# Fitting a nanobody to a DUF6888 domain-containing protein

A binder at this site had to cover exposed aromatic and aliphatic side chains while accommodating the serines and charged groups among them. Burying greasy surface is generally favorable, but burying a polar group without a partner is costly. The target was a DUF6888 domain-containing protein from Nostocales, possibly a single domain of it. Nothing was measured: all structures and binding effects were computed.

Target: MQQQPNHRQLREFVSMSQWLTSSSFPLHLIRMDERTRDVFILAGDILEITIREDGQVYYDQTLHSDTSKAELRDYVLKHREDNEAFYKFSDRVRATAKPIDGDEFFQILASASKYQ

Starting nanobody: QVQLQESGGGLVQAGGSLRLSCAASGRTSSILAVGWFRQAPGKEREFVAAVFIGLDLIYYADSVKGRFTISRDNAKNTVFLQMNSLKPEDTAVYYCAGIVREYSGGKPIPTLYWGKGTQVTVSS

Structure prediction before any mutation:
């Protein structure tokens, strides 16, 4: 039986997905990392969102200057069947991701007009 | 276009309460988020609280948690900041800010609008 997100993760996923798409961040990849039970979201050009099993929301970014991370992200998006590549990327995000806070969310949303 | 107007500021003694209002007019159906910020003389503007419209997400700065409450009246396109147990260090000009989804060339582009601010002074 395929593992499913728990109720807390689903609540956060719905909220985050609505926020991201309303803010002009397309959702490129949504999947569960079966090893960690993270709900994993790739959004826009550089944004990574994870919703951990306890419902806590974390974010990370793939900066242009980090060429190895950017290449892995692109590979993962083009090779959805390669679980090991996804796990490698997921591990890298989990190592540096930080909790979402309201000030940062507001600033991310406000700065999207500059990014375009 | 969206216009934001704060009201409800004033002079109050420590321990007192004030309720700020941020009234939005114009294309208010495109508002994605409303935030409250404050700026004391000689300091940088700091985040106070935000509500993300269409999401059940409200955030507070640690310095105001438990004392301040953000709420909305959708019928009047107004966001409120209830400020209780006020302290002299809450003295500042309070600004509301709105993030609005606008379209440029068919693309949605979030655009930030600021109100003019309302003074809150808490005397000891």
């Amino acid at each position: 039986m395929q593992q499913q997100p728990n109720h807390r993760q689903l609540r956060e996923f719905v909220s985050m997905s609505q926020w991201l798409t309303s803010s002009s961040f397309p959702l490129h990849l949504i999947r569960m990392d079966e090893r960690t039970r993270d709900v994993f979201i790739l959004a826009g050009d550089i944004l990574e969102i994870t919703i951990r099993e306890d419902g806590q929301v974390y974010y990370d970014q793939t900066l242009h200057s980090d060429t190895s991370k950017a290449e892995l992200r692109d590979y993962v998006l083009k090779h959805r069947e390669d679980n090991e590549a996804f796990y490698k990327f997921s591990d890298r995000v989990r190592a540096t991701a930080k909790p979402i806070d309201g000030d940062e969310f507001f600033q991310i949303l406000a700065s999207a007009s500059k990014y375009q | 276009q969206v216009q934001l107007q704060e009201s409800g500021g004033g002079l109050v003694q420590a321990g007192g309460s004030l309720r700020l209002s941020c009234a939005a007019s114009g294309r208010t159906s495109s508002i994605l988020a409303v935030g409250w910020f404050r700026q004391a003389p000689g300091k940088e503007r700091e985040f106070v609280a935000a509500v993300f419209i269409g999401l059940d997400l409200i955030y507070y700065a640690d310095s105001v948690k438990g004392r301040f409450t953000i709420s909305r009246d959708n019928a009047k396109n107004t966001v409120f900041l209830q400020m209780n147990s006020l302290k002299p260090e809450d003295t500042a000009v309070y600004y509301c800010a709105g993030i609005v989804r606008e379209y440029s060339g068919g693309k949605p582009i979030p655009t930030l609008y600021w109100g003019k601010g309302t003074q809150v002074t808490v005397s000891s």

Numbering is sequential along each chain, rather than following an antibody scheme. At the start, the binder's CDR2 lay against the helix carrying target W19, its CDR3 reached target L109 and A110, and several of its side chains surrounded target F106. Each candidate was made from, and compared with, the best design so far, called the reference.

## 1. L55Y

L55Y was predicted to strengthen binding and became the reference. In CDR2, leucine had packed against target S15, Q18 and W19, whereas tyrosine lay against Q18 and S22. Binder L57 picked up W19, while binder P110 lost target L109. A ring with a hydroxyl may suit this partly polar helix face.

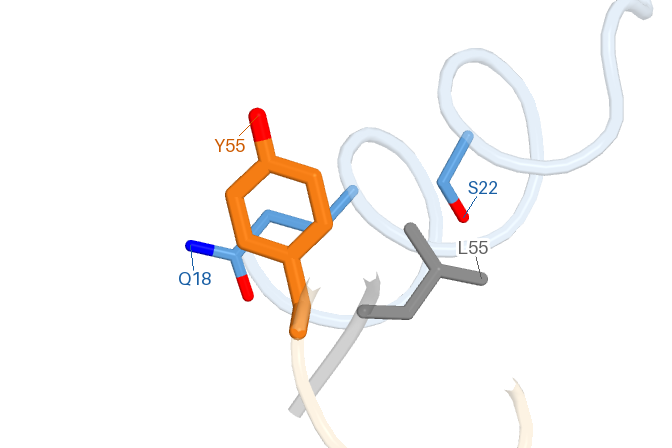
L55Y near target Q18 and S22, with the old binder laid onto the new pose, the old side chain gray, the new one orange and target residues blue. Here and below, any dashes link polar atoms that lie close in one sampled model; a bond that most other predictions lack is treated as absent in the text.

## 2. G35A/Y55R/A97L/R101F

With G35A/Y55R/A97L/R101F, computed binding went down sharply, and the reference stayed. The model could not place this candidate reliably. Binder G35 and A97 had been beside target F106, so larger residues may have crowded it. Phenylalanine also could not reproduce the hydrogen bonds from binder R101 to target S24 and the S22 backbone. No single substitution could be blamed.

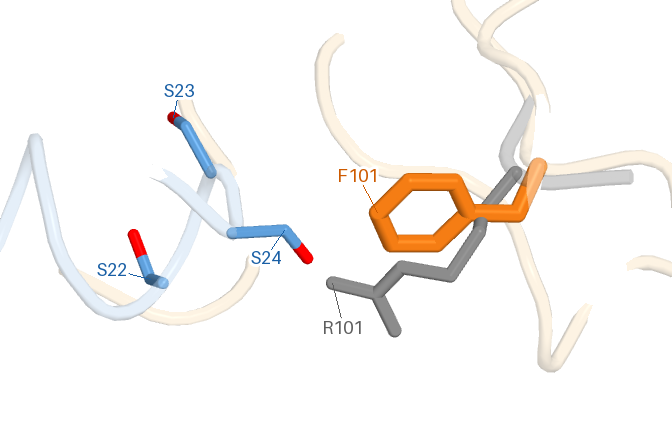
R101F near target S22, S23 and S24, with the variant laid onto the earlier design's pose.

## 3. L57R/P110R

Predicted affinity increased with L57R/P110R, and both were carried forward. In CDR2, R57 traded leucine's packing on target S15 and W19 for a salt bridge with E12, which binder Y55 now hydrogen-bonded too. In CDR3, proline had rested on target A112. R110 instead packed against target F25 and L109 and hydrogen-bonded to S113 and the backbones of S23 and L109. Arginine's long stem and polar tip plausibly suited this mixed surface, though either substitution could have driven the gain.

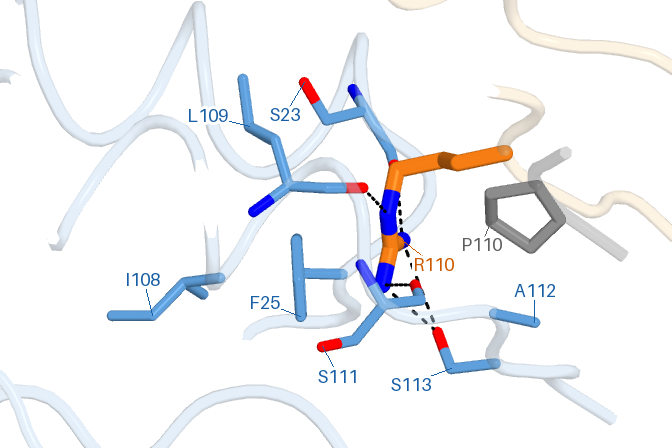
P110R among target S23, F25, L109 and S113.

## 4. G35S/I53V

G35S/I53V came out far behind in the prediction and was dropped. Serine in CDR1 packed against target F106, which glycine had only grazed. Valine in CDR2 made a backbone hydrogen bond to target W19, previously just brushed by isoleucine. These added contacts did not explain the loss, although crowding at position 35 was again possible.

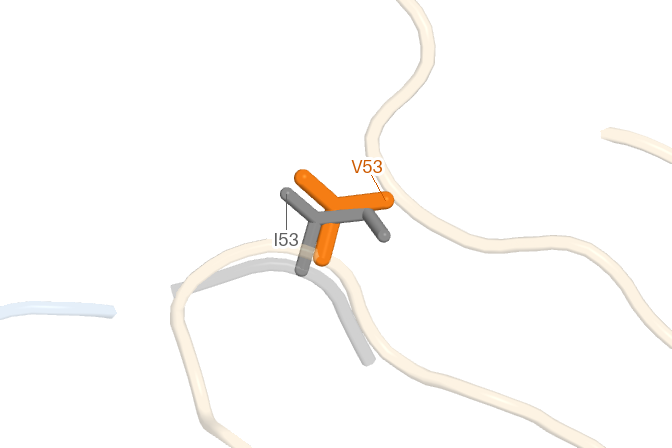
I53V, with no target residue close enough to draw.

## 5. F52Y

F52Y was predicted to weaken binding, so phenylalanine stayed. This CDR2 ring had packed against target W19, F105, F106 and L109. Tyrosine hydrogen-bonded to the target backbone at G102 and F106 but lost L109, and binder Y55 lost its bond to target E12. In this setting, accommodating the hydroxyl may have cost more than it returned.

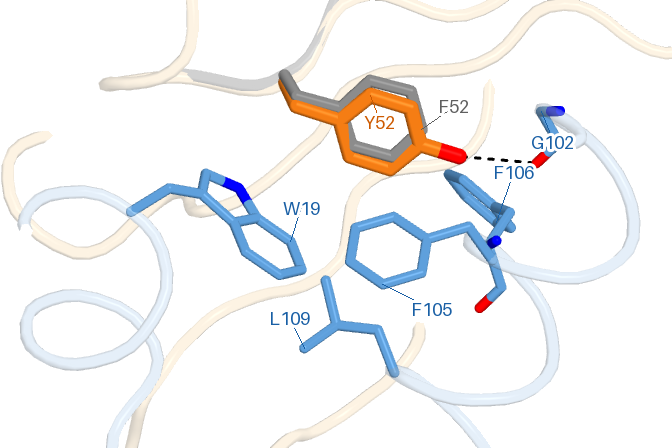
F52Y among target W19, G102, F105, F106 and L109.

## 6. A50V/L112Q

A50V/L112Q was predicted to boost binding and became the reference. Alanine in CDR2 had scarcely reached target F106, while valine packed against G102. In CDR3, glutamine kept leucine's contact with target A110 but gave up F106. Better filling at position 50 or a more polar residue at 112 might have helped, but the contacts did not settle it.

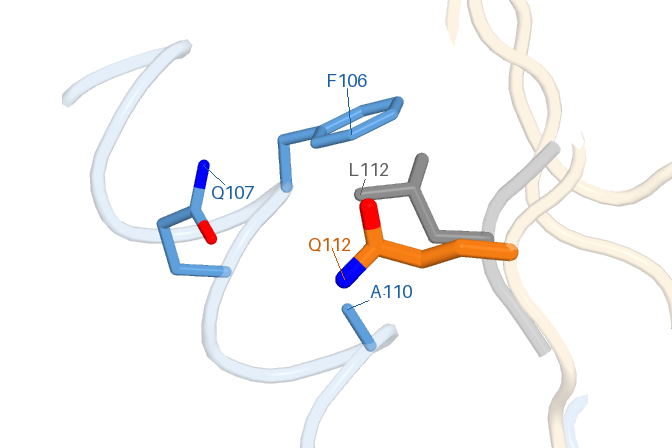
L112Q near target F106, Q107 and A110.

## 7. Y55L/R57V

Predicted affinity decreased with Y55L/R57V, and neither was kept. Leucine preserved tyrosine's packing on target S15, M16 and W19 but could not hydrogen-bond to E12. Valine lost arginine's salt bridge with that glutamate and found no lasting contact. Nonpolar packing alone seemed a poor replacement for engaging the carboxylate.

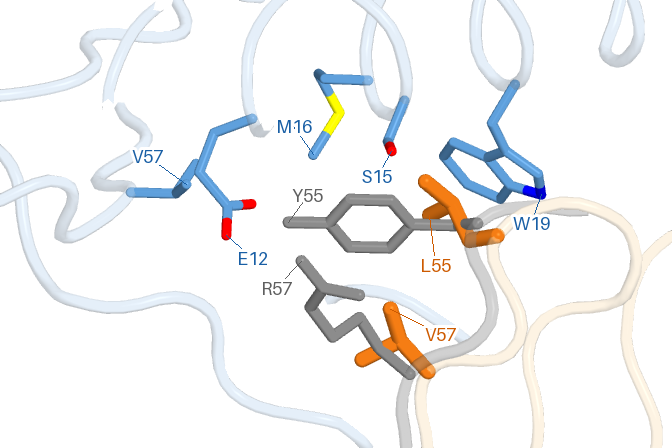
Y55L/R57V near target E12, S15, M16 and W19.

## 8. S29D

S29D left computed binding essentially unchanged, and the reference was retained. Neither serine nor aspartate at this CDR1 position touched the target consistently, so the added charge probably faced solvent.

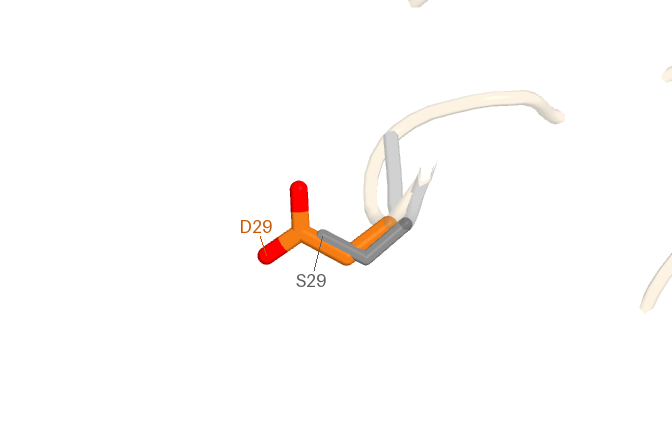
S29D, with no target residue near enough to show.

## 9. F52Y/D56G/I99V/S104D

F52Y/D56G/I99V/S104D came out ahead in the prediction, and the whole set was carried forward. Y52 kept target W19, F105 and L109 but released G102 and F106. In CDR3, V99 held target F106 and L109 while losing A110. Binder positions 56 and 104 made no persistent contact before or after. Elsewhere, binder L4 gained a backbone hydrogen bond to target Q116, and binder Y55 and Y59 gained packing on target E12 and D101, respectively.

F52Y alone had lowered predicted affinity, but here the tyrosine retained L109. The accompanying changes may have let it sit differently, or simply outweighed its cost.

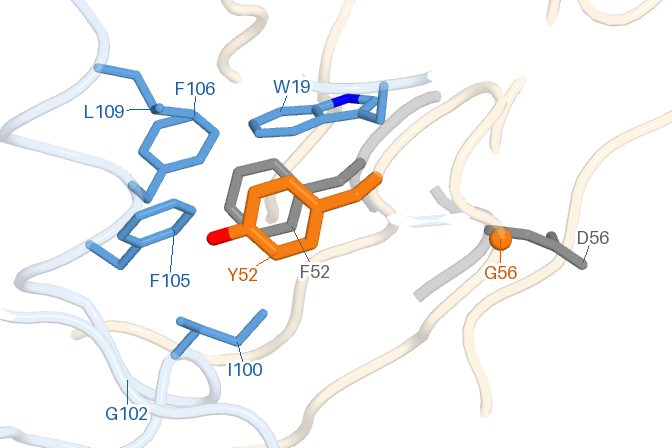
F52Y/D56G with target W19, F105, F106 and L109.

## 10. Y55L/R110P

Y55L/R110P was predicted to diminish binding greatly and was discarded. Leucine again lost target E12. Proline touched only target S113, giving up arginine's packing on S23, F25 and L109 and its hydrogen bonds. Proline lacks a backbone NH, which may explain the lost main-chain bond to target S111. Backbone bonds from binder Q112 to target A112 and binder L4 to target Q116 also vanished, suggesting that the target's tail had loosened.

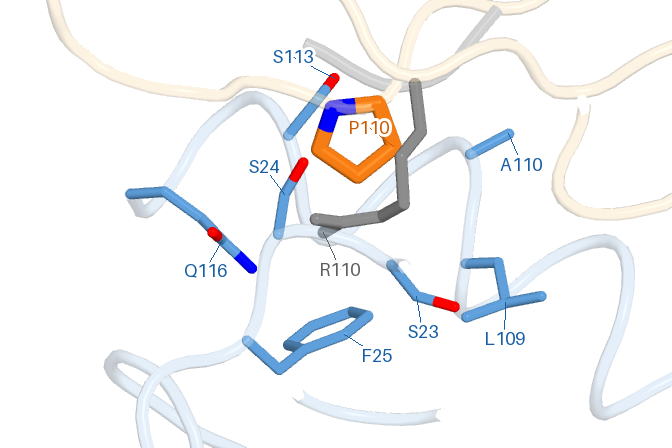
R110P near target S23, F25, L109 and S113.

## 11. A33V/Y59H

Computed binding went down with A33V/Y59H, leaving the reference in place. Valine in CDR1 packed on target F106 as alanine had, while histidine in CDR2 kept target D101 but lost I100. Binder Y52 also lost target L109, and binder I53 its backbone bond to target W19. Extra bulk at 33 or the smaller ring at 59 could have disturbed the fit.

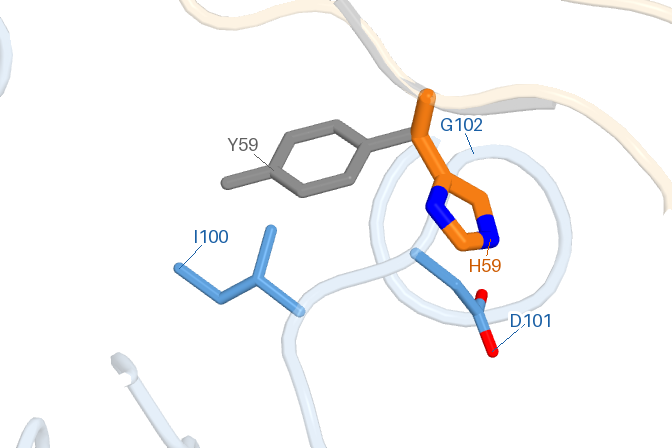
Y59H beside target I100, D101 and G102.

## 12. A33K/T111P

Predicted affinity fell steeply with A33K/T111P, which yielded no dependable binding geometry and was rejected. Binder A33 had packed on target F106, an unpromising neighbor for a long, charged lysine. Binder T111 had lain against target A112 and K114, where proline might distort the CDR3 backbone. Either could have been responsible.

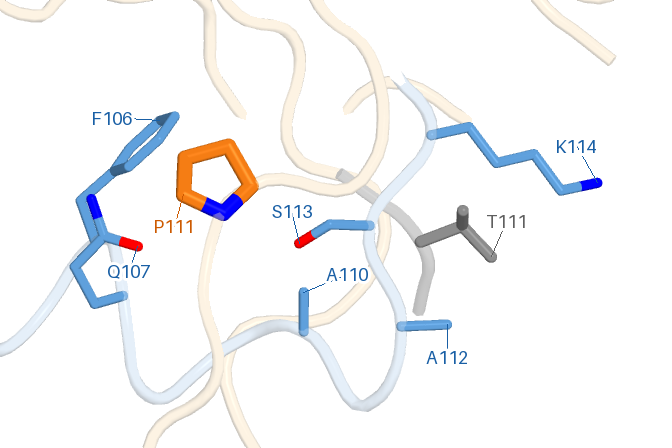
T111P near target A112, S113 and K114, with the variant overlaid on the earlier design's pose.

## 13. Y52Q

Y52Q on its own was predicted to weaken binding severely, so tyrosine remained. The ring had packed against target W19, F105 and L109, and without it the model found no convincing complex. A flexible, polar amide probably could not fill this hydrophobic cluster as phenylalanine or tyrosine had.

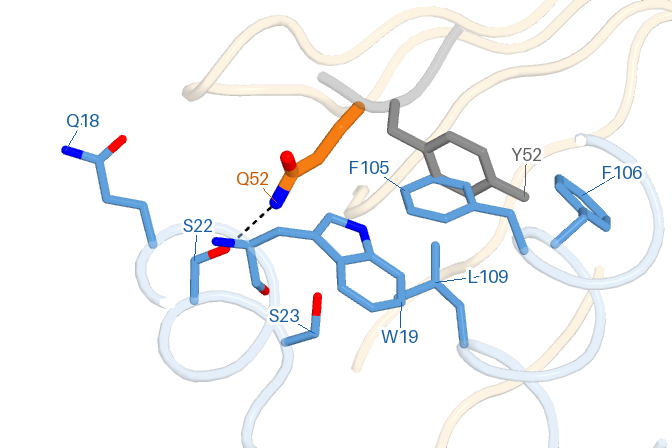
Y52Q among target W19, F105, F106 and L109.

## 14. P108L

P108L came out behind in the prediction and was not adopted. Both residues packed on target S24, but binder L4, R110 and T111 lost contacts with target Q116, S111 and K114, respectively. Proline's rigidity may have held CDR3 in a shape that suited the target's tail.

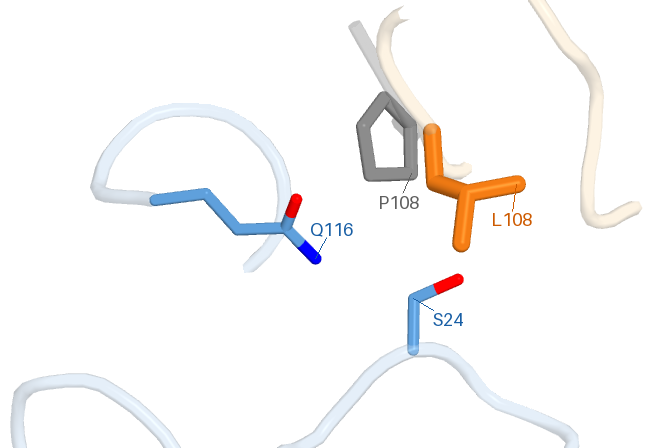
P108L with target S24 and Q116.

## 15. Y55D

With Y55D, computed binding dropped markedly and the pose became uncertain, so the reference stood. Tyrosine had covered target S15, M16 and W19 and hydrogen-bonded to E12. Aspartate offered little packing surface and would probably be repelled by that glutamate.

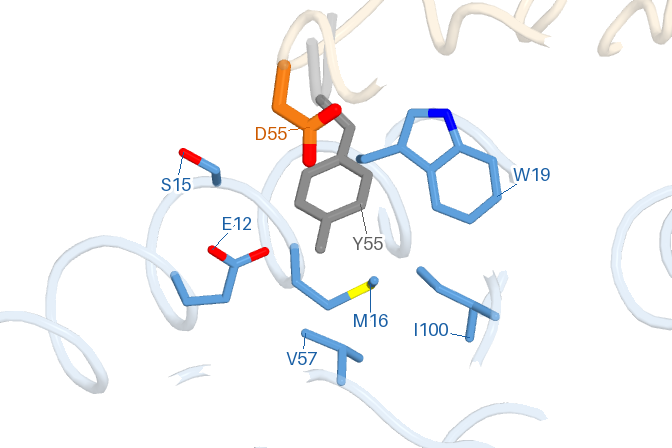
Y55D near target E12, S15, M16 and W19, with the variant placed on the earlier design's pose.

## 16. I53Q/Y55V/Y59K/Y113Q

I53Q/Y55V/Y59K/Y113Q fell far behind in the prediction, lacked a trustworthy pose and was set aside. It removed the binder tyrosines that had met target E12 and W19 (Y55), I100 and D101 (Y59), and K114 (Y113). Binder I53 had bonded to target W19 through its backbone. Lost aromatic packing was a plausible cause, but the individual effects could not be separated.

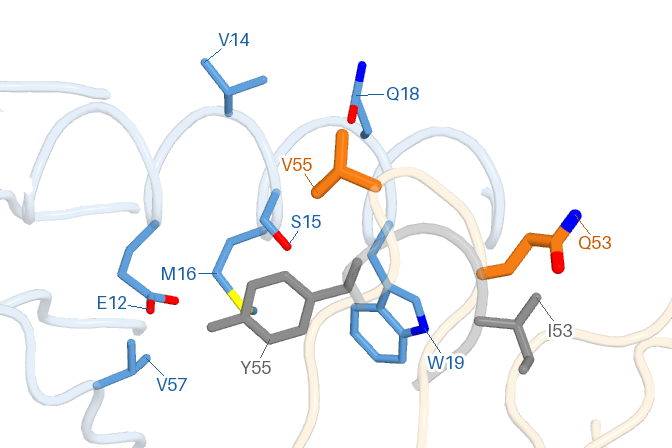
Y55V/I53Q near target E12, S15, M16 and W19.

## 17. T111K/Y113L

T111K/Y113L was predicted to diminish binding substantially and was not kept. In CDR3, threonine had packed on target A112 and K114, and tyrosine on K114. Neither replacement held a stable contact. Binder R110 gained a backbone bond to target S113, but those to target S111, A112 and Q116 disappeared. Repulsion between lysines, loss of the ring, or both may have unsettled the tail.

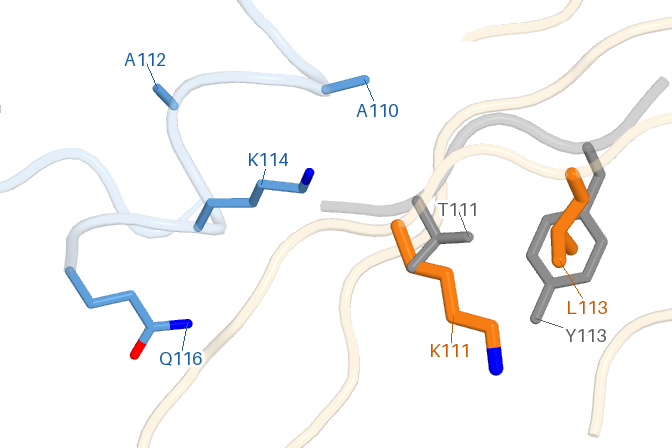
T111K/Y113L near target A110, A112, K114 and Q116.

## What the predictions favor

The best design was candidate 9, carrying A50V/F52Y/L55Y/D56G/L57R/I99V/S104D/P110R/L112Q. Its predicted binding was far stronger than that of the start, although the modelled interface was only moderately certain.

Final nanobody: QVQLQESGGGLVQAGGSLRLSCAASGRTSSILAVGWFRQAPGKEREFVAVVYIGYGRIYYADSVKGRFTISRDNAKNTVFLQMNSLKPEDTAVYYCAGVVREYDGGKPIRTQYWGKGTQVTVSS

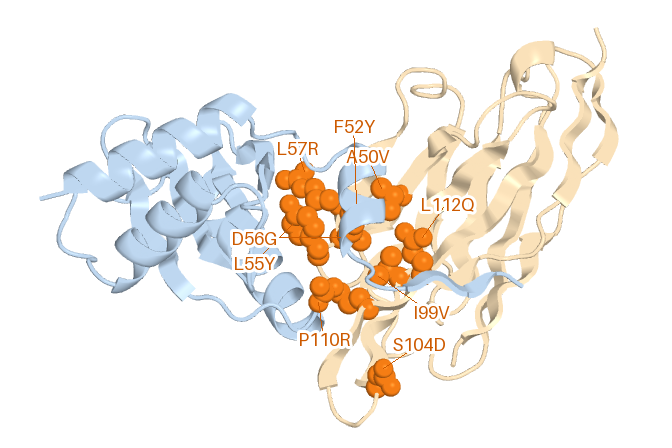
The final complex, with the target pale blue, the binder pale orange and side chains that differ from the start as orange spheres.

At the hydrophobic center, the predictions favor an aromatic ring at binder position 52 against target W19, F105 and L109, with tyrosine's value depending on context. Target F106 was enclosed by binder A33, F37, V50, A97 and V99. Enlarging binder 33, 35 or 97 appeared only in candidates with weaker predicted binding, though always alongside other substitutions.

Toward target E12, the model prefers binder Y55, which combined packing with a hydrogen bond, and a positive partner such as R57. Binder R110 supplied a nonpolar stem and hydrogen-bond donors near target S23, F25 and L109. The target's tail appears to want backbone pairing with binder R110, Q112 and framework W114, supported by P108, T111 and Y113.

The predictions argue most clearly against glutamine in place of the ring at binder 52, an acid at 55, and leucine in place of proline at 108. More tentatively, they discourage proline at binder 110 or 111 and a lysine facing target K114.